The starting design is a nanobody modelled against an SCP2 domain-containing protein from Bilateria.

Target sequence: MAQPKDFRVSVLFEILEGQLKQSGKPFVDKVKGTFCFKIKKDGKMGVWVVDMKNGSGSVKYDPKGKAEVTITIDDEDFIKLLTNELNPQQAFFQGKMKLAGNLGLAMRMKALESQLRPKL

Starting nanobody: QVQLQESGGGLVQAGGSLRLSCAASGTIFSNYAYGWYRQAPGKQREWVAGIGNDDSTYYADFVKGRFTISRDNAKNTVFLQMNSLKPEDTAVYYCNRKNTESPDGYDPWGKGTQVTVSS

In silico complex, binder last:
């Protein structure tokens, strides 16, 4: 069974959770959506649910999680997005990042990306 | 069953221009994002340009303003205007619709249209 430690991106979600606990309300107000990240690595899949709709937001590792937007991407490719080695739109068109659900909400996730880059 | 048909390729001298078309049927055209891709002999297919369902446009770095992707929702057609063509642009060009329900995010590829740029 896949565990958060199996994925390099787990640090990203810990950082995001901390940021939401500290000052999540502005992000929730701007985004107003829920996101399910399905991260692939070595035949395993990790699932994080990011709630940017309720309260000050939250991050939860939940293998059975669901959300309004589902993002599927390899662990390594997600790291490349955060280090500017891979452009998000390029990743989408190249099939490296799969998006499903409310795509308008997916575009509002950009605010989260900018908060995480300096701390990686 | 979406069907995409590319056209507009041909032989052109370096510095010239071509306009590629991609006619879509069997889909609600305005609901999807579309991309142009190319494959030269012996090379892997590479992304060229993309257009979202909100008409936002995106380009690979090598395009450098030479190509313009556009769409006409009334004609169910995606276009690629290719200017200042170089011999390095020689390839088969494909369009594809992004498919959120498929494992790799693509519909099946079509035949493409050949672009040949002579020096």
């Amino acid at each position: 069974m896949a565990q958060p430690k199996d994925f390099r991106v787990s640090v990203l979600f810990e950082i995001l959770e901390g940021q939401l606990k500290q000052s999540g309300k502005p992000f929730v107000d701007k985004v107003k959506g829920t996101f399910c990240f399905k991260i692939k690595k070595d035949g395993k899949m990790g699932v994080w649910v990011v709630d940017m709709k309720n309260g000050s937001g939250s991050v939860k590792y939940d293998p059975k999680g669901k959300a309004e937007v589902t993002i599927t991407i390899d662990d390594e490719d997600f790291i490349k997005l955060l280090t500017n080695e891979l452009n998000p739109q390029q990743a989408f068109f190249q099939g490296k990042m799969k998006l499903a659900g409310n795509l308008g909400l997916a575009m509002r996730m950009k605010a989260l990306e900018s908060q995480l880059r300096p701390k990686l | 069953q979406v069907q995409l048909q590319e056209s507009g390729g041909g032989l052109v001298q370096a510095g010239g221009s071509l306009r590629l078309s991609c006619a879509a049927s069997g889909t609600i055209f305005s609901n999807y994002a579309y991309g142009w891709y190319r494959q030269a002999p012996g090379k892997q297919r590479e992304w060229v340009a993309g257009i979202g369902n909100d008409d936002s446009t995106y380009y690979a770095d090598f395009v450098k303003g030479r190509f313009t992707i556009s769409r006409d929702n009334a004609k169910n057609t995606v276009f690629l205007q290719m200017n200042s063509l170089k011999p390095e642009d020689t390839a088969v060009y494909y369009c594809n619709r992004k498919n959120t329900e498929s494992p790799d995010g693509y519909d099946p590829w079509g035949k493409g249209t050949q672009v040949t740029v002579s020096s």

Numbering is sequential along each chain, with no antibody scheme applied. The binder gathers around two helical target residues, F92 and F93. Binder A33 (CDR1) and K98 (CDR3) contact both, while framework Y37 and W47, with Y58 of CDR2, lie against F93. Binder Y37 and K98 also hydrogen-bond to this helix's backbone, and binder T100 rests on target strand residue L99. Every structure and effect on binding described here comes from computation, not experiment.

## Variant 1: Y106G

Binder Y106, in CDR3, only grazes target F93, Q94 and G95. Estimate whether Y106G improves, impairs or maintains binding.

Prediction: Likely improves. Glycine makes no lasting target contact, so the gain may come from letting the loop settle differently. Y106G enters the parent sequence, the best design so far.

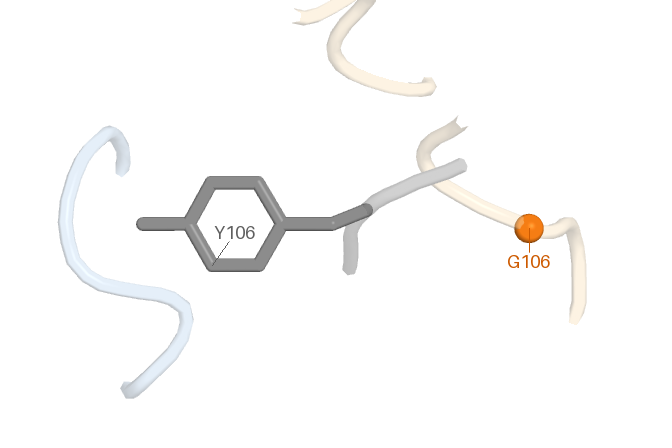
Y106G, with no target residue near enough to draw; close-ups show old side chains gray, new ones orange and target residues blue. Throughout, dashed lines are the polar contacts of just the one model drawn; the text counts only contacts that most of the models share.

## Variant 2: Y58Q

Binder Y58 now lies against target Q89, F93, L103 and M107. If we make Y58Q, do we lose affinity?

Prediction: Yes, affinity falls sharply. Glutamine keeps target Q89 and F93 but loses L103 and M107, and several contacts elsewhere disappear. A broad ring probably covers this largely hydrophobic patch better than a flexible amide.

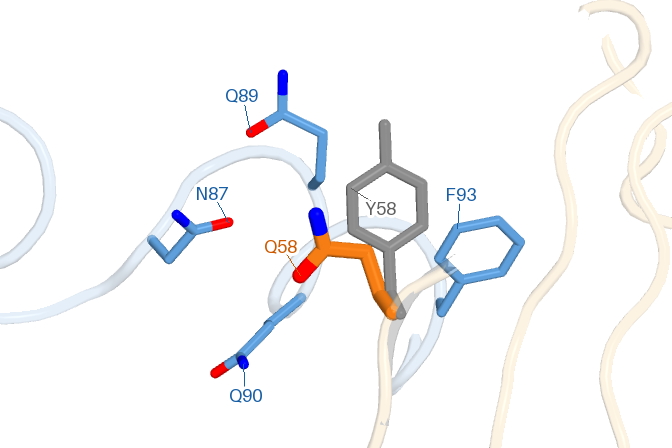
Y58Q beside target Q89, Q90 and F93.

## Variant 3: T100I

Binder T100, in CDR3, touches target F92 and shares a backbone hydrogen bond with target G101. Does T100I make this a better binder?

Prediction: No, a worse one. Isoleucine contacts target L99 and A100, but the backbone bond goes, as does the salt bridge between binder D107 and target K98. The larger side chain may displace the loop.

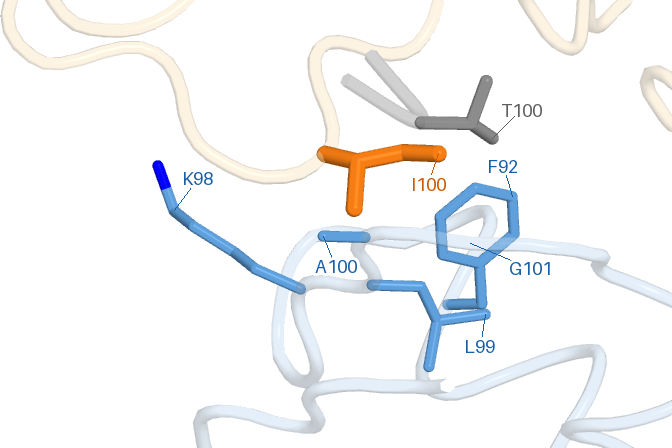
T100I beside target F92, L99, A100 and G101.

## Variant 4: K98W

Binder K98 lies against target F92 and F93 and hydrogen-bonds to the F92 backbone, close to the like charge of the target's own K98. Does K98W render the binder less effective?

Prediction: Yes, far less effective. No reliable binding arrangement emerges. Tryptophan removes the charge, but probably cannot match lysine's slender, hydrogen-bonding reach.

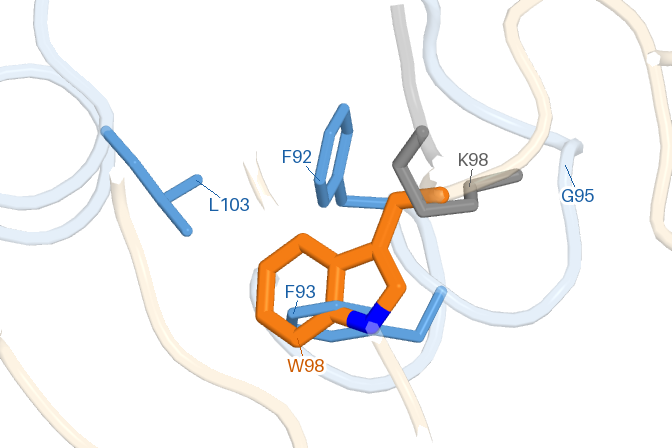
K98W beside target F92, F93, G95 and L103.

## Variant 5: D54S

Binder D54, in CDR2, contacts target N102 and hydrogen-bonds to the backbone of target G104. Is D54S likely to improve, impair or maintain binding?

Prediction: Likely impairs. Serine holds no stable contact, and neighboring binder N53 loses its bonds to target G101 and L103. Aspartate's carboxylate, a good acceptor for backbone NH groups, may steady this whole turn.

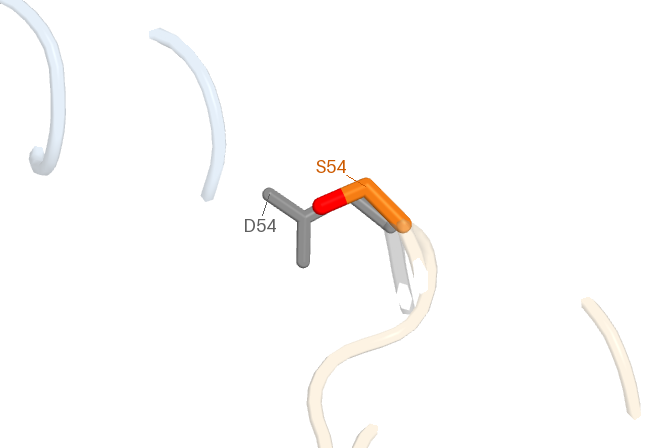
D54S, with no target residue near enough to draw.

## Variant 6: G50R

Binder G50, in CDR2, just brushes target F93. Do we lose affinity with G50R?

Prediction: Yes, a great deal. The model finds no convincing complex. Glycine's lack of a side chain may be what leaves room for the target's ring.

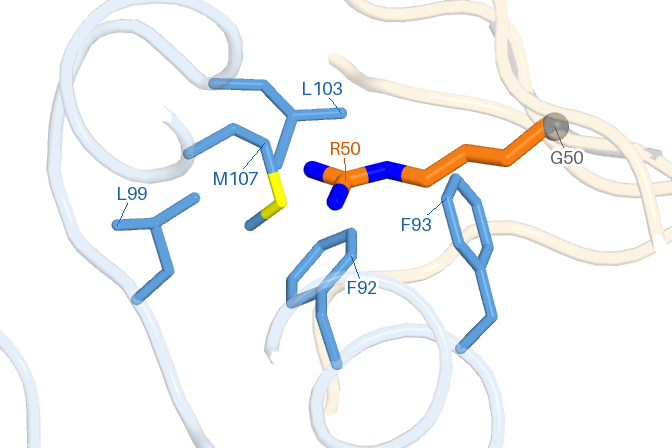
G50R beside target F92, F93, L103 and M107.

## Variant 7: T100D

The parent sequence still has T100, touching target F92 and bonded to the G101 backbone. Does T100D make a better binder?

Prediction: No, a much worse one. Aspartate only skims target L99 and A100. The backbone bond is lost, along with contacts from binder N53 and D54. A charge is probably unwelcome on this nonpolar surface.

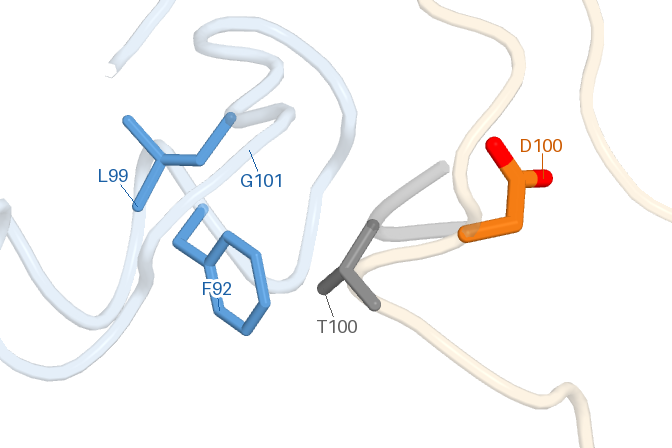
T100D beside target F92, L99 and G101.

## Variant 8: D54M

Binder D54 meets target N102 and the G104 backbone. Does D54M render the binder less effective?

Prediction: Yes, far less effective. Methionine finds no stable contact, the binder shifts, and its N53 loses both backbone bonds. As with serine, the missing carboxylate is the likely cause.

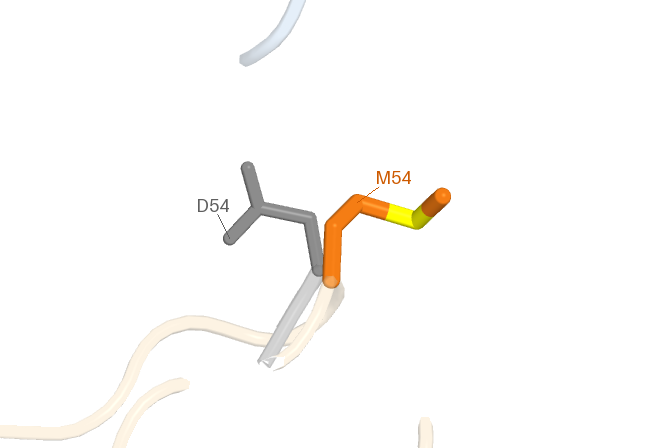
D54M, with no target residue near enough to draw.

## Variant 9: S102D

Binder S102, in CDR3, lightly touches target L99 and A100. Estimate whether S102D improves, impairs or maintains binding.

Prediction: Likely improves. Aspartate's own contact is just as light, but binder P103 gains target L99, while binder T100 leaves F92. A small adjustment of the loop may be responsible. S102D joins Y106G in the parent sequence.

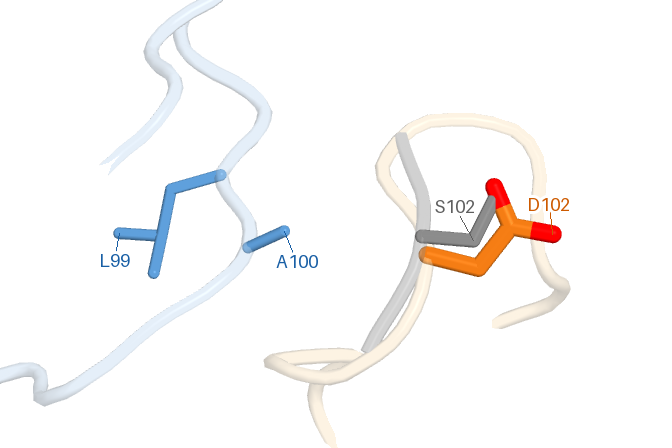
S102D beside target L99 and A100.

## Variant 10: N53K

Binder N53, in CDR2, hydrogen-bonds to the backbone of target G101 and L103. If we make N53K, do we lose affinity?

Prediction: Yes, affinity falls steeply. Lysine makes no lasting contact, and binder T100 also loses its bond to target G101. Asparagine's short amide can both donate and accept hydrogen bonds, which probably suits this exposed backbone.

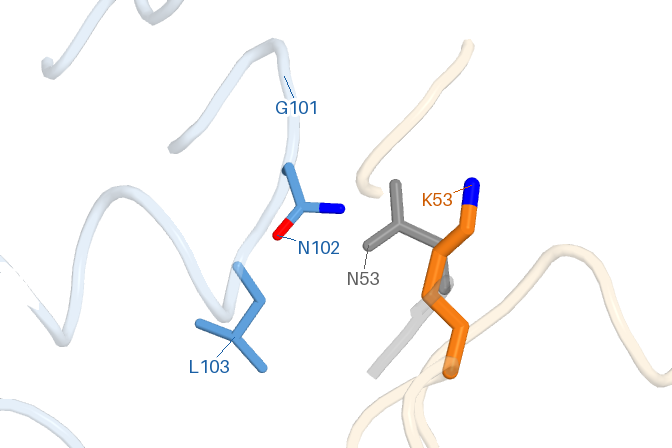
N53K beside target G101, N102 and L103.

## Variant 11: E101S

Binder E101, in CDR3, grazes target L99 and A100. Does E101S make this a better binder?

Prediction: No, it is about the same. Serine grazes the same pair, although binder P103 loses target L99. The glutamate seems to contribute little, but the parent sequence keeps it.

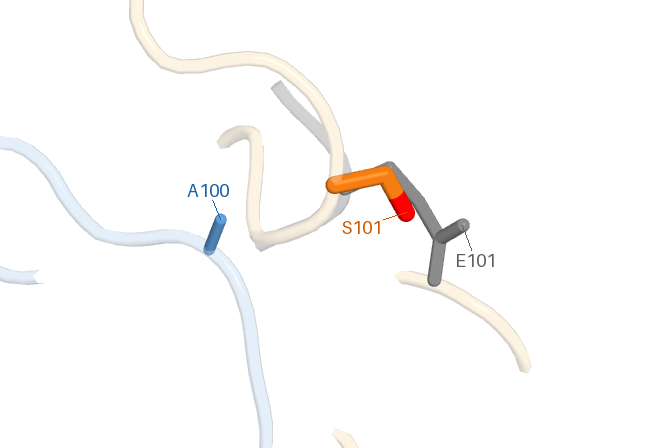
E101S beside target A100.

## Variant 12: T57L

Binder T57, in CDR2, has no stable contact with the target. Does T57L render the binder less effective?

Prediction: No, more effective. Leucine makes no stable contact either, so the contacts leave this gain unexplained. T57L is carried into the parent sequence.

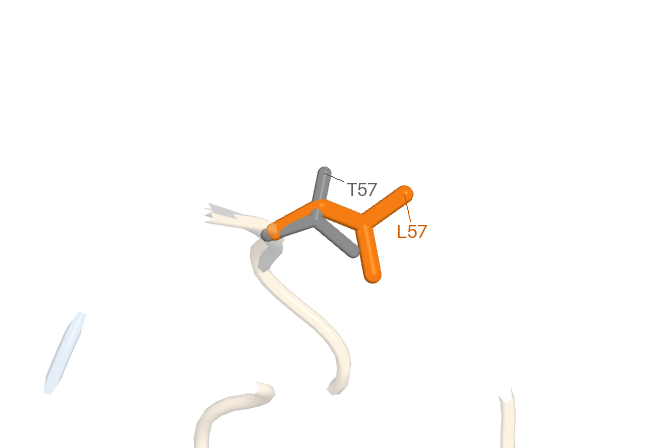
T57L, with no target residue near enough to draw.

## Variant 13: Y58F

Binder Y58 covers target Q89, F93, L103 and M107. Is Y58F likely to improve, impair or maintain binding?

Prediction: Likely impairs. Phenylalanine keeps the same partners and costs less than glutamine did. The ring apparently does much of the work, with the hydroxyl adding something the contacts do not reveal.

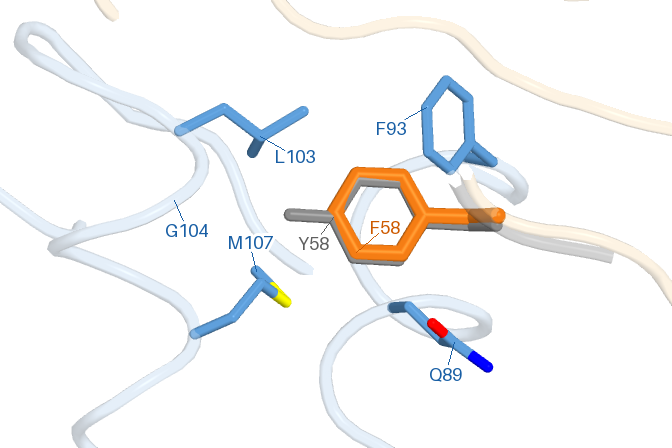
Y58F beside target Q89, F93, L103 and M107.

## Variant 14: N99F

Binder N99, in CDR3, makes only glancing contact with target F92 and L99. Do we lose affinity with N99F?

Prediction: Yes, heavily. Phenylalanine presses against target F92, L99, G101 and L103, but binder K98 loses its bond to the F92 backbone and binder T100 leaves L99. The ring seems to gain its contacts by dislodging its neighbors.

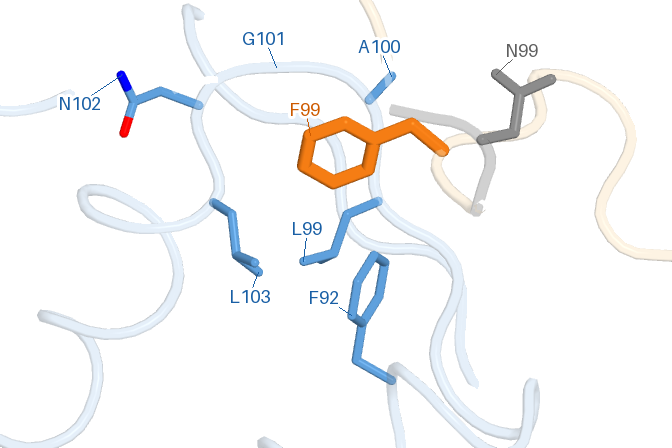
N99F beside target F92, L99, G101 and L103.

## Variant 15: G50N

Binder G50 sits at the edge of target F93. Does G50N make a better binder?

Prediction: No, a far worse one. No dependable complex is modelled. Asparagine is much smaller than arginine and uncharged, which suggests that even modest bulk is too much here.

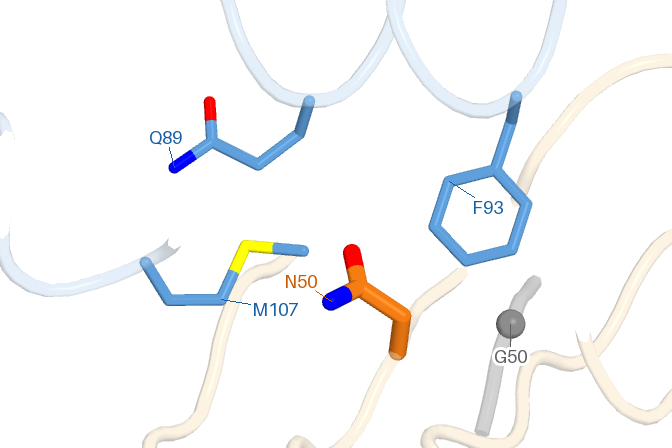
G50N beside target Q89, F93 and M107.

## Variant 16: K98N

Binder K98 runs along target F92 and F93, bonding to the F92 backbone near target K98. Does K98N render the binder less effective?

Prediction: Yes, far less effective. As with tryptophan, the model cannot place the binder with confidence. Lysine's long chain and terminal amine together appear to outweigh any repulsion.

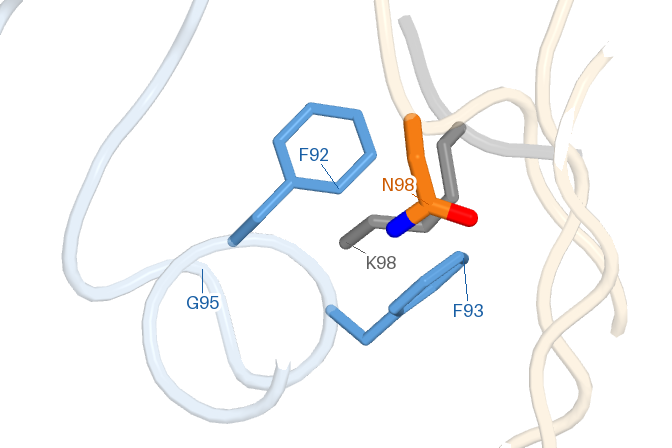
K98N beside target F92, F93 and G95.

## Variant 17: T100H

Binder T100 now rests on target L99 and keeps its backbone bond with G101. Estimate whether T100H improves, impairs or maintains binding.

Prediction: Likely impairs, severely. Histidine only brushes target L99 and A100, the binder shifts, and its N53 and D54 lose contacts. All three replacements lose the backbone bond, suggesting that compact, neutral threonine positions the main chain best.

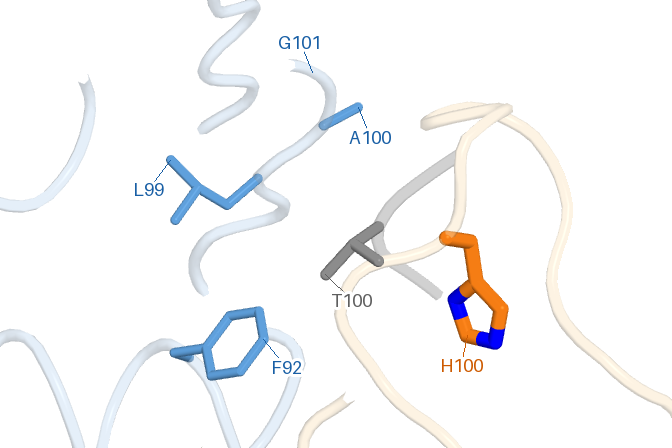
T100H beside target F92, L99, A100 and G101.

## Variant 18: G50E

Binder G50 has only faint contact with target F93. If we make G50E, do we lose affinity?

Prediction: Yes, affinity drops sharply. Again no credible complex forms. Positive, neutral and negative side chains all fare badly here, pointing to space rather than charge.

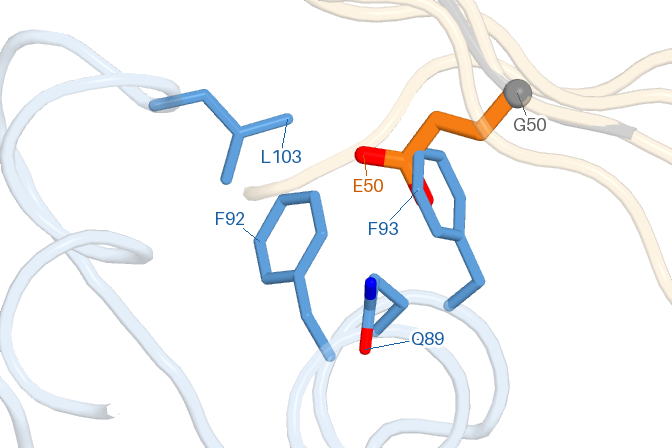
G50E beside target Q89, F92, F93 and L103.

## Variant 19: G52F

Binder G52, in CDR2, lightly touches target L103. Does G52F make this a better binder?

Prediction: No, a much worse one. The ring reaches target F92, F93, L103 and M107, but the binder shifts and its N53 and D54 lose contacts. The bulk probably pushes CDR2 off the target backbone.

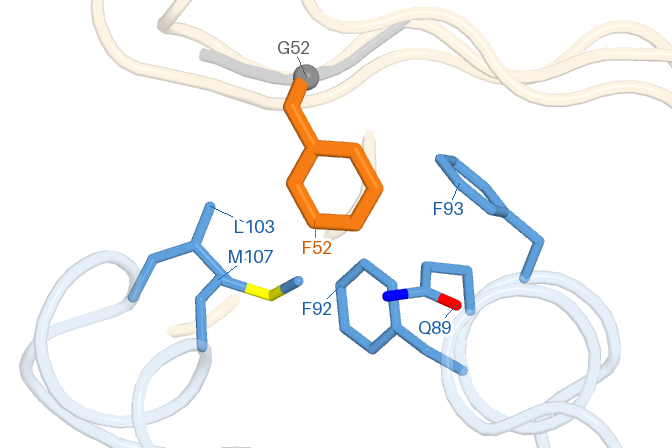
G52F beside target Q89, F92, F93, L103 and M107.

## What the predictions favor

The best design is T57L+S102D+Y106G, with a confidently modelled interface and much better predicted binding than the start.

Final sequence: QVQLQESGGGLVQAGGSLRLSCAASGTIFSNYAYGWYRQAPGKQREWVAGIGNDDSLYYADFVKGRFTISRDNAKNTVFLQMNSLKPEDTAVYYCNRKNTEDPDGGDPWGKGTQVTVSS

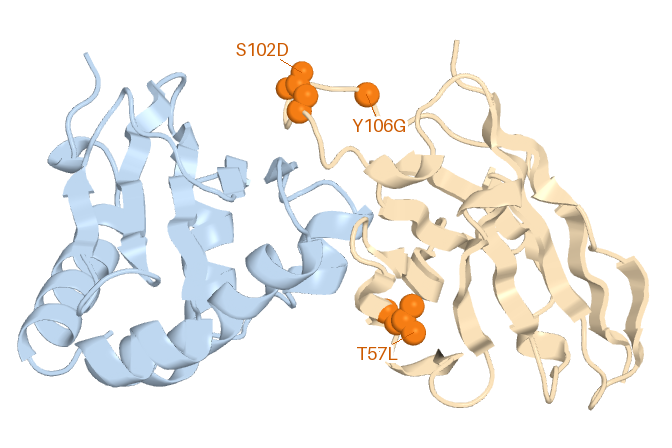
The final complex, target pale blue and binder pale orange, with side chains that differ from the start as orange spheres.

The predictions favor enclosing target F92 and F93 with binder A33, Y37, W47, Y58 and K98, of which only the last two were varied. Position 58 prefers an aromatic ring, tyrosine over phenylalanine, and position 98 prefers lysine's long reach to the target backbone.

Along target G101 to G104, they favor the short polar side chains of binder N53, D54 and T100, which maintain hydrogen bonds to the backbone. Binder P103 lies against target K98, L99 and A100, and binder D107 forms a salt bridge with target K98.

The predicted gains come from the margins, with leucine at binder position 57, aspartate at 102 and glycine at 106, while 101 tolerates serine. Avoid any side chain at binder G50 and large rings at G52 or N99, where added hydrophobic contact comes at the expense of modelled hydrogen bonds.